The starting design is a 122-residue nanobody that sets all three of its CDR loops against one face of its target, 2-amino-4-hydroxy-6-hydroxymethyldihydropteridine diphosphokinase from Xanthomonadales, an enzyme of folate biosynthesis. Every structure here is a computed model, and every statement about binding is a prediction drawn from how that model's interface scores, not a measurement.

Target sequence: MTSSWLLMLGSNLDGDERVHAALAALRMLGPAKFVTTIRRLPAHGDASAPDFHNVLVTLESGRDRAALVADLKRIEHELGRVHGSGRVAIDIDLLARRDGVRWLADPHATEKGDLDQPPARVLLREAGIAVEA

Starting nanobody sequence: QVQLVESGGGLVQPGGSLRLSCAASGFSIKYTIMGWYRQAPGKQRELVARFAIGIRPKYADSVKGRFTISGDNAKNTVYLQMNSLKPEDTAVYYCNAELLGLEPGEEDYDYWGQGTQVTVSS

The predicted pose of the binder on its target:
Amino acid sequence: MTSSWLLMLGSNLDGDERVHAALAALRMLGPAKFVTTIRRLPAHGDASAPDFHNVLVTLESGRDRAALVADLKRIEHELGRVHGSGRVAIDIDLLARRDGVRWLADPHATEKGDLDQPPARVLLREAGIAVEA
Amino acid sequence: QVQLVESGGGLVQPGGSLRLSCAASGFSIKYTIMGWYRQAPGKQRELVARFAIGIRPKYADSVKGRFTISGDNAKNTVYLQMNSLKPEDTAVYYCNAELLGLEPGEEDYDYWGQGTQVTVSS
């Protein structure tokens, strides 16, 4: 049985190239689609850091949450951090899972406050997606 | 305009090797899923190898350990190294690209090359 997952991709390295590579990598796991445009947004909490390119993506997968998170971490690792730079090659954040007609917030994303921060807020508004607790 | 041009096919003895190339134009292979498929006479087209650049490839069970897919971003070219060839590998080999829609509502597109014949003599 497959579930729909809502993910946020982000990178402040090489413009939007890393975001495109991440979508292709997600497609190796299952059907995946952009649900927003790629947005260039300021780094939250650090005005001196490079801007991020962020996007929301849906992914269809039959894996449970733990297996999916492991796959997402493997993709982040394979697409790499630039060693020694402090730059973020790619972040893949799990925001929500589909439950019927609703999107239910991921518990970890809720605990971290990810859904309330500008990257996620801006993109959720663009997509017209409400995420519930 | 998207094009995929395969080359490197030919006639080879069992146990031999061939390297197929797929030169892509009109898009960058960095942002696609690239693959090789094959079709023997009277059979359906089947997956041989598939990958996104930088991500561990997936292979058909019948070719695991013998075939390797790889890409060269600078040349915008995908390769299939075929070792330990067997008569059952005889087929037309097709390069495939799945181009991803980069905006909401854009469709993904599959593109196919015209194929290159591989014949492994019995």
């Amino acid at each position: 049985m497959t579930s729909s997952w809502l993910l946020m991709l982000g990178s402040n390295l090489d413009g939007d190239e890393r975001v495109h590579a991440a979508l292709a990598a997600l497609r190796m796991l299952g059907p995946a689609k952009f649900v927003t445009t790629i947005r260039r947004l300021p780094a939250h909490g650090d005005a001196s850091a490079p801007d991020f390119h962020n996007v929301l993506v849906t992914l269809e997968s039959g894996r449970d949450r733990a297996a999916l998170v492991a796959d997402l971490k493997r993709i982040e690792h394979e697409l790499g951090r630039v060693h020694g730079s402090g730059r973020v090659a790619i972040d893949i954040d799990l925001l929500a899972r589909r439950d019927g007609v609703r999107w239910l917030a991921d518990p970890h994303a809720t605990e971290k406050g990810d859904l309330d921060q500008p990257p996620a807020r801006v993109l959720l508004r663009e997509a017209g997606i409400a995420v519930e607790a | 305009q998207v094009q995929l041009v395969e080359s490197g096919g030919g006639l080879v003895q069992p146990g031999g090797s061939l390297r197929l190339s797929c030169a892509a134009s009109g898009f960058s292979i960095k942002y696609t899923i690239m693959g090789w498929y094959r079709q023997a006479p009277g059979k359906q087209r089947e997956l041989v190898a598939r990958f996104a650049i930088g991500i561990r490839p997936k292979y058909a069970d019948s070719v695991k350990g013998r075939f390797t897919i790889s890409g060269d971003n600078a040349k915008n070219t995908v390769y299939l190294q075929m070792n330990s060839l067997k008569p059952e590998d005889t087929a037309v080999y097709y390069c495939n690209a799945e181009l991803l829609g980069l905006e909401p509502g854009e469709e993904d597109y599959d593109y196919w090359g015209q194929g290159t014949q591989v014949t492994v003599s019995s």

Numbering runs sequentially along each chain, so the nanobody positions are not in an antibody numbering scheme. The surface it covers is mostly helical, with a neighboring strand and loop. In CDR1, K30 forms a salt bridge with target E17, Y31 hydrogen-bonds to E17 and rests on H20, and I33 lies against R27 and M28. In CDR2, R50 and K58 both contact M28, K58 also hydrogen-bonds to that residue's backbone, A52 touches A24, and I55 covers A25, E78 and L79. R56 sits near R74, a like charge. In CDR3, L100 nestles among L23, A24 and R27, L102 meets H20, P104 covers V35 and T36, and D108 pairs with R27 in a second salt bridge. The target therefore offers an acidic spot at E17, a basic one at R27, and apolar ground between and around them.

### Mutant 1: R50Y + G54I

This CDR2 double mutant is predicted to destabilize the complex severely. In the baseline, R50 lies along target M28, while G54 only grazes E78. With Y50 and I54 the model finds no dependable placement, so there are no new contacts to compare. A likely factor is size: isoleucine puts a bulky side chain where glycine has none. The baseline stays as it was.

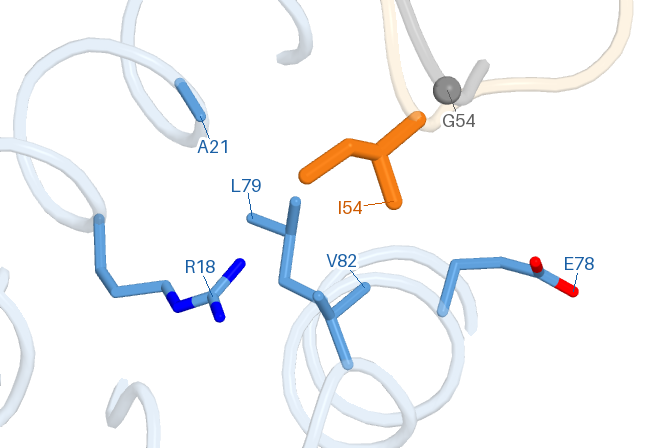
Close-up of G54I, with the old side chain in gray, the new one in orange, and target residues including R18, E78 and L79 in blue. Each close-up shows one of several predicted models, with close polar atoms joined by dashes; only those that persist from model to model count as bonds in the text.

### Mutant 2: F51D + E98D

Predicted binding is far weaker with this pair, which joins a CDR2 mutation to one in CDR3. F51 has a slight contact with target M28, and E98 a slight one with R27. Neither replacement can be placed reliably. F51D is the more drastic change chemically, and a negative charge beside apolar M28 is probably unwelcome; E98D keeps its charge and only shortens the side chain. The baseline is unchanged.

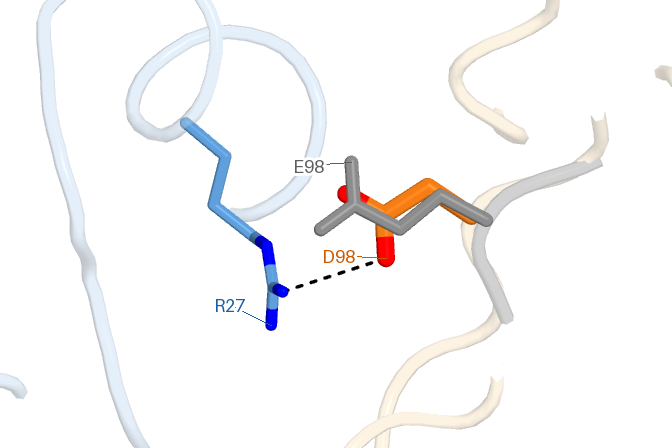
Close-up of E98D, with the target's R27 drawn.

### Mutant 3: K30R + L102E

Here the predicted strength hardly moves. In CDR1, R30 keeps the salt bridge that K30 makes with target E17. In CDR3, E102 still rests against H20, as L102 does. The first result makes sense, since lysine and arginine carry the same positive charge; the second suggests that the spot beside H20 does not insist on an apolar side chain. With no gain, neither mutation is carried forward.

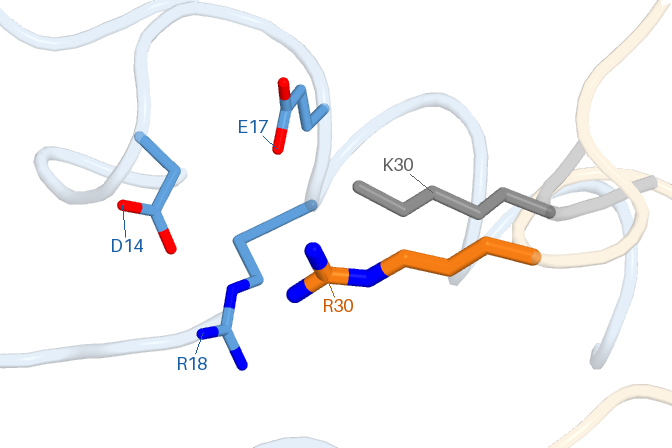
Close-up of K30R, with target residues D14, E17 and R18 drawn.

### Mutant 4: Y31W + P104S

This mutant is predicted to destabilize the complex by a wide margin. Y31, in CDR1, hydrogen-bonds to target E17 and leans on E17 and H20; P104, in CDR3, covers V35 and T36. The model gives no trustworthy position for W31 or S104. Tryptophan is bulkier than tyrosine and lacks its hydroxyl, which may cost the contact with E17, but the pair does not show which mutation does the harm. The baseline stands.

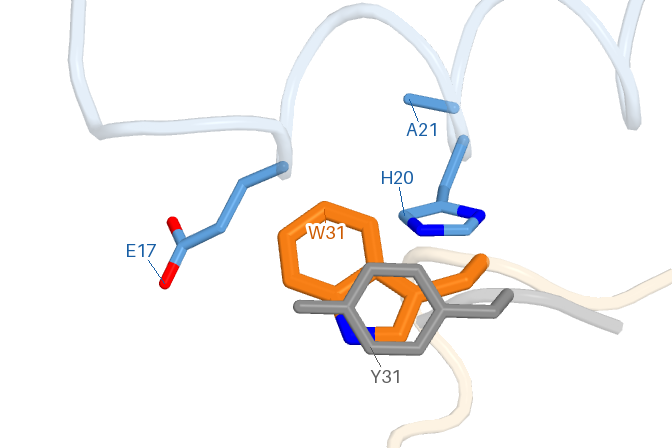
Close-up of Y31W, with target residues E17, H20 and A21 drawn.

### Mutant 5: E98Y + D108E

Both mutations are in CDR3, and together they leave predicted binding much weaker. In the baseline, D108 holds target R27 in a salt bridge and E98 lies at the edge of the same arginine. The mutant yields no reliable arrangement. D108E preserves the negative charge, whereas E98Y removes one near a positive residue, a plausible source of the loss. Neither is kept.

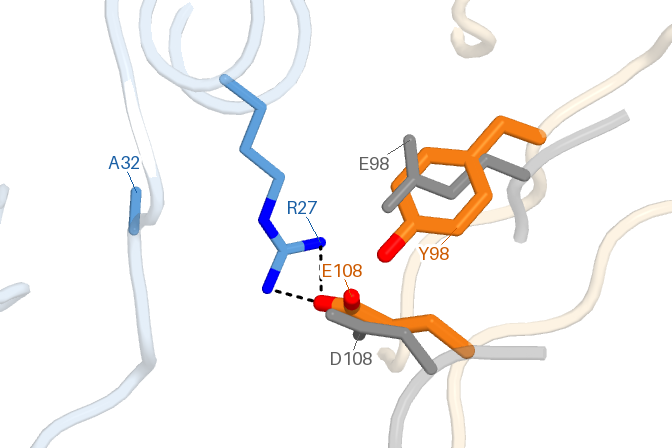
Close-up of D108E and E98Y, with target residues R27 and A32 drawn.

### Mutant 6: L100P + P104M

Another CDR3 pair, and again the complex is predicted to be strongly destabilized. L100 sits among target L23, A24 and R27, and P104 against V35 and T36. No confident arrangement emerges for P100 or M104. All the side chains involved are apolar, so lost polarity is not the explanation; altered shape may be, though the model cannot say at which position. The baseline remains.

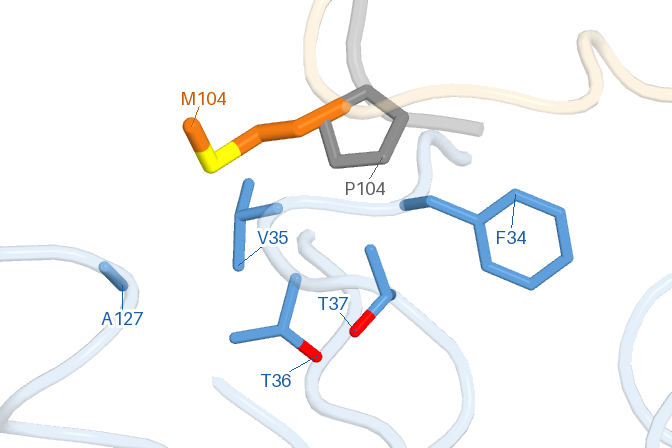
Close-up of P104M, with target residues including F34, V35, T36 and T37 drawn.

### Mutant 7: G54T + R56I

Predicted binding is weaker, though the model still places both new CDR2 side chains. T54 lightly touches target E78 and L79, where G54 reaches only E78. I56 gives up the position near R74 for a faint contact with M28. Removing a like charge might be expected to help, yet the pair loses ground, and the contacts do not explain why. The baseline keeps G54 and R56.

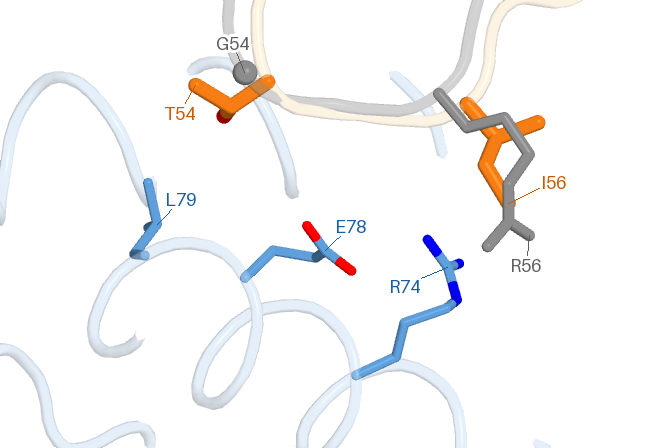
Close-up of R56I and G54T, with target residues R74, E78 and L79 drawn.

### Mutant 8: E98D + L100F

There is no real change in predicted strength. D98 now forms a salt bridge with target R27, which E98 merely grazes, and F100 keeps all of L100's contacts with L23, A24 and R27. Elsewhere, however, K58 loses both its hydrogen bond to the backbone of M28 and its contact with that side chain. The new charge pairing may be offset by this loss. The baseline is not replaced.

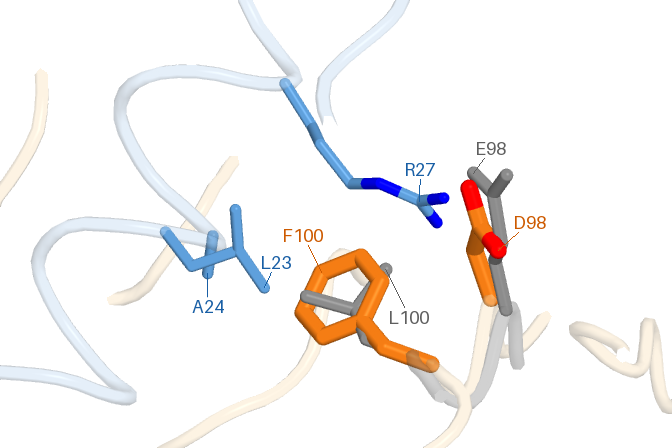
Close-up of L100F and E98D, with target residues L23, A24 and R27 drawn.

### Mutant 9: A52V + L100P

This pair is predicted to stabilize the complex. In CDR2, V52 keeps A52's contact with target A24 and adds M28. In CDR3, P100 retains L23 and R27 but lets go of A24, while the backbone of E98 gains a hydrogen bond to R27. K58 again loses its contacts with M28. Valine's larger apolar surface probably suits M28, though the two mutations are not separated. Both enter the new baseline, where position 52 is valine and position 100 proline.

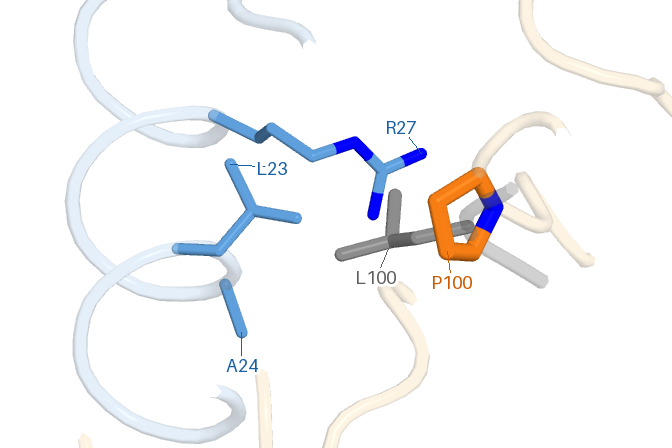
Close-up of L100P, with target residues L23, A24 and R27 drawn.

### Mutant 10: P100L + D108T

Predicted binding weakens against the new baseline. L100 holds target L23 and R27 and also reaches F34, so that side gains apolar contact. T108 replaces D108's salt bridge with R27 by a hydrogen bond. Giving up a negative charge opposite arginine is the likelier cost. The baseline keeps P100 and D108.

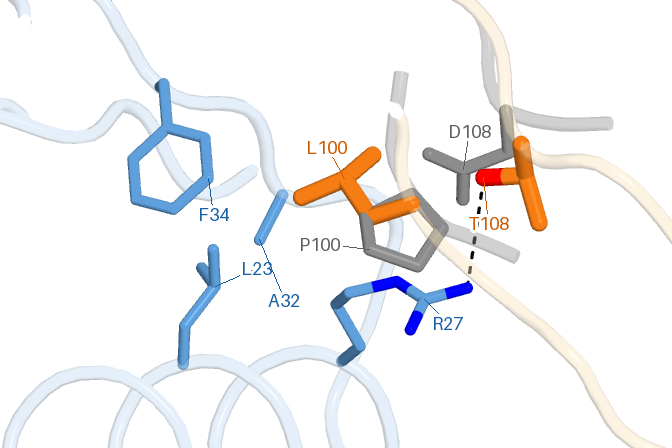
Close-up of P100L and D108T, with target residues L23, R27, A32 and F34 drawn.

### Mutant 11: I33Q + E98W

The predicted effect is strongly destabilizing. I33, in CDR1, covers target R27 and M28, and E98, in CDR3, hydrogen-bonds to R27 through its backbone. Once both are changed, the model offers no secure pose. Glutamine puts a polar group where isoleucine meets M28, which may be part of the problem. The baseline holds.

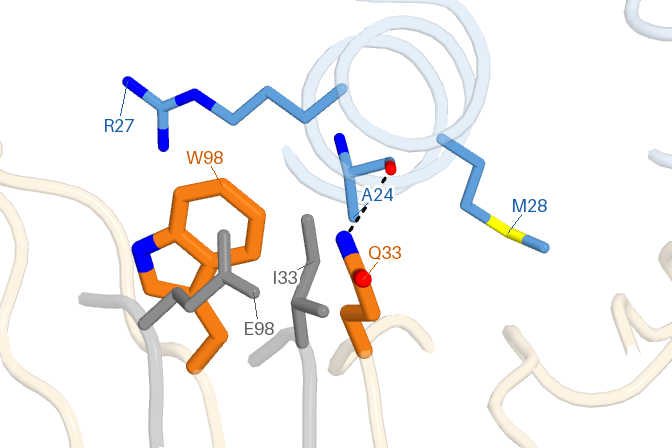
Close-up of I33Q and E98W, with target residues A24, R27 and M28 drawn.

### Mutant 12: I55F + L99D

Predicted binding is far weaker, even though this mutant is placed and looks busy. F55, in CDR2, touches target A25, E78 and L79, where I55 in this baseline reaches only A25. D99, in CDR3, forms a salt bridge with R27, and E103 gains a hydrogen bond to H20. In exchange, E98's backbone hydrogen bond to R27 disappears, P100 leaves R27, and P104 shifts from V35 to F34. The contact list does not account for so large a drop. Nothing is carried forward.

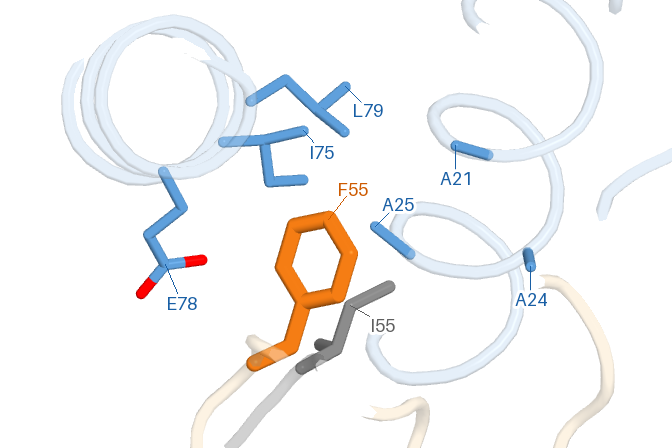
Close-up of I55F, with target residues including A25, E78 and L79 drawn.

### Mutant 13: F51W + V52I

This CDR2 pair is predicted to destabilize the complex. W51 grazes target M28 just as F51 does, but I52 touches only A24, losing the M28 contact that V52 makes. E98's backbone hydrogen bond to R27 and P100's contact with R27 also vanish, while D108 lies closer against that arginine. Extra bulk in this tight stretch may push the neighboring contacts apart. V52 and F51 stay.

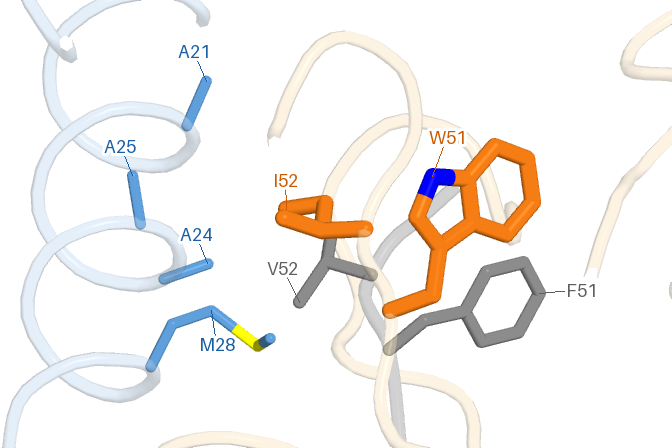
Close-up of V52I and F51W, with target residues A21, A24, A25 and M28 drawn.

### Mutant 14: I33R + E98Y

Predicted binding falls sharply. I33 covers target R27 and M28, and E98 reaches R27 through its backbone; neither R33 nor Y98 receives a dependable position. Arginine at 33 brings a positive charge toward R27, which is itself positive, so repulsion is a reasonable suspicion. The baseline is retained.

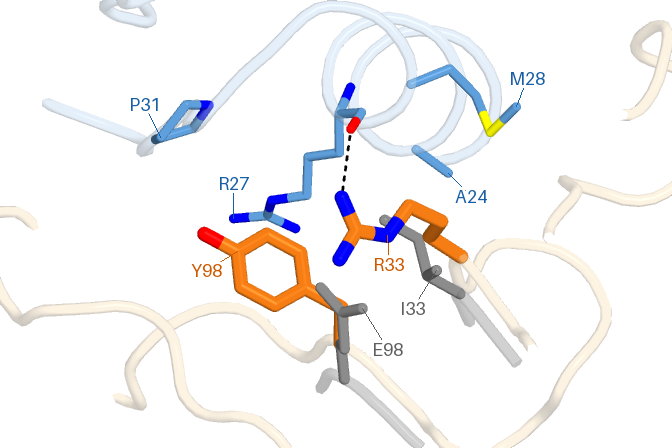
Close-up of I33R and E98Y, with target residues A24, R27, M28 and P31 drawn.

### Mutant 15: Y31W + I33T

With both mutations in CDR1, the complex is predicted to be heavily destabilized. Y31 now rests on target E17, H20 and A21, and I33 on R27 and M28. The model cannot settle W31 or T33. Threonine is smaller and more polar than isoleucine, a poor exchange beside M28, while tryptophan adds bulk next door. The baseline does not change.

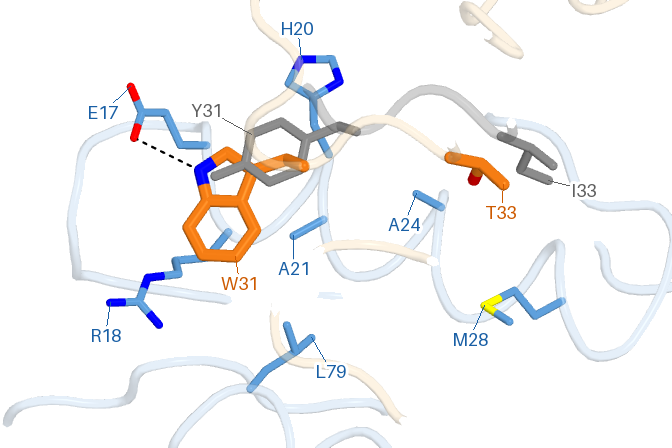
Close-up of Y31W and I33T, with target residues including E17, H20, A21 and M28 drawn.

### Mutant 16: Y31N + I33V

Predicted binding is stronger with this CDR1 pair. N31 hydrogen-bonds to target E17 and keeps contact with H20 and A21. V33 still covers M28 but no longer R27. Nearby, R50's side chain gains a hydrogen bond to the backbone of R27, as E98's backbone gives one up. Asparagine is small and polar, which plausibly suits E17, but the two mutations are not tested apart. Both are carried into the baseline.

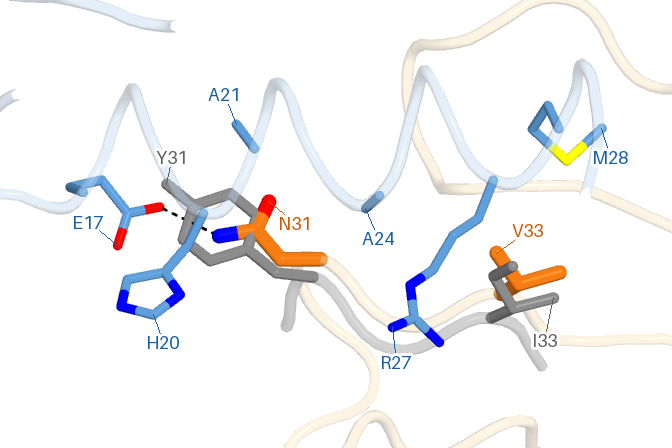
Close-up of Y31N and I33V, with target residues including E17, H20, R27 and M28 drawn.

### The final design

The last baseline is the overall best, with predicted binding far stronger than the starting design's. It carries Y31N, I33V, A52V and L100P.

Final nanobody sequence: QVQLVESGGGLVQPGGSLRLSCAASGFSIKNTVMGWYRQAPGKQRELVARFVIGIRPKYADSVKGRFTISGDNAKNTVYLQMNSLKPEDTAVYYCNAELPGLEPGEEDYDYWGQGTQVTVSS

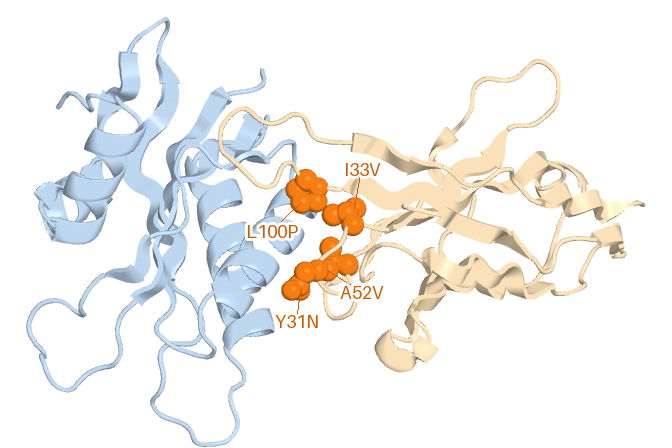
The whole final complex, with the target in pale blue, the binder in pale orange, and the side chains that differ from the start as orange spheres.

### What this target wants from a binder

The predictions favor a binder that answers the target's two charged spots and fills the apolar ground between them. Opposite E17, they favor a positive side chain at 30, where lysine and arginine serve equally, and a small polar one at 31; tryptophan at 31 appears only in pairs that fail badly. Opposite R27, they favor keeping aspartate at 108, since both pairs that change it lose ground.

Against M28 and A24, a modest branched apolar side chain looks best: valine at 33 and at 52. Glutamine, arginine and threonine at 33 all occur in much weaker pairs, and isoleucine at 52 in a weaker one. I55 over A25, E78 and L79, and P104 over V35 and T36, are worth keeping, as no replacement tried there helps. R50 also merits keeping, since it reaches the backbone of R27 in the final model.

Some positions call for caution. Bulk at 54 and aromatic residues at 98 accompany only losses, while aspartate at 98 gives mixed results. Proline at 100 fares badly beside P104M but well beside A52V, so its value seems to depend on its surroundings. Because every mutant changes two positions at once, these preferences are best read as leads to test singly.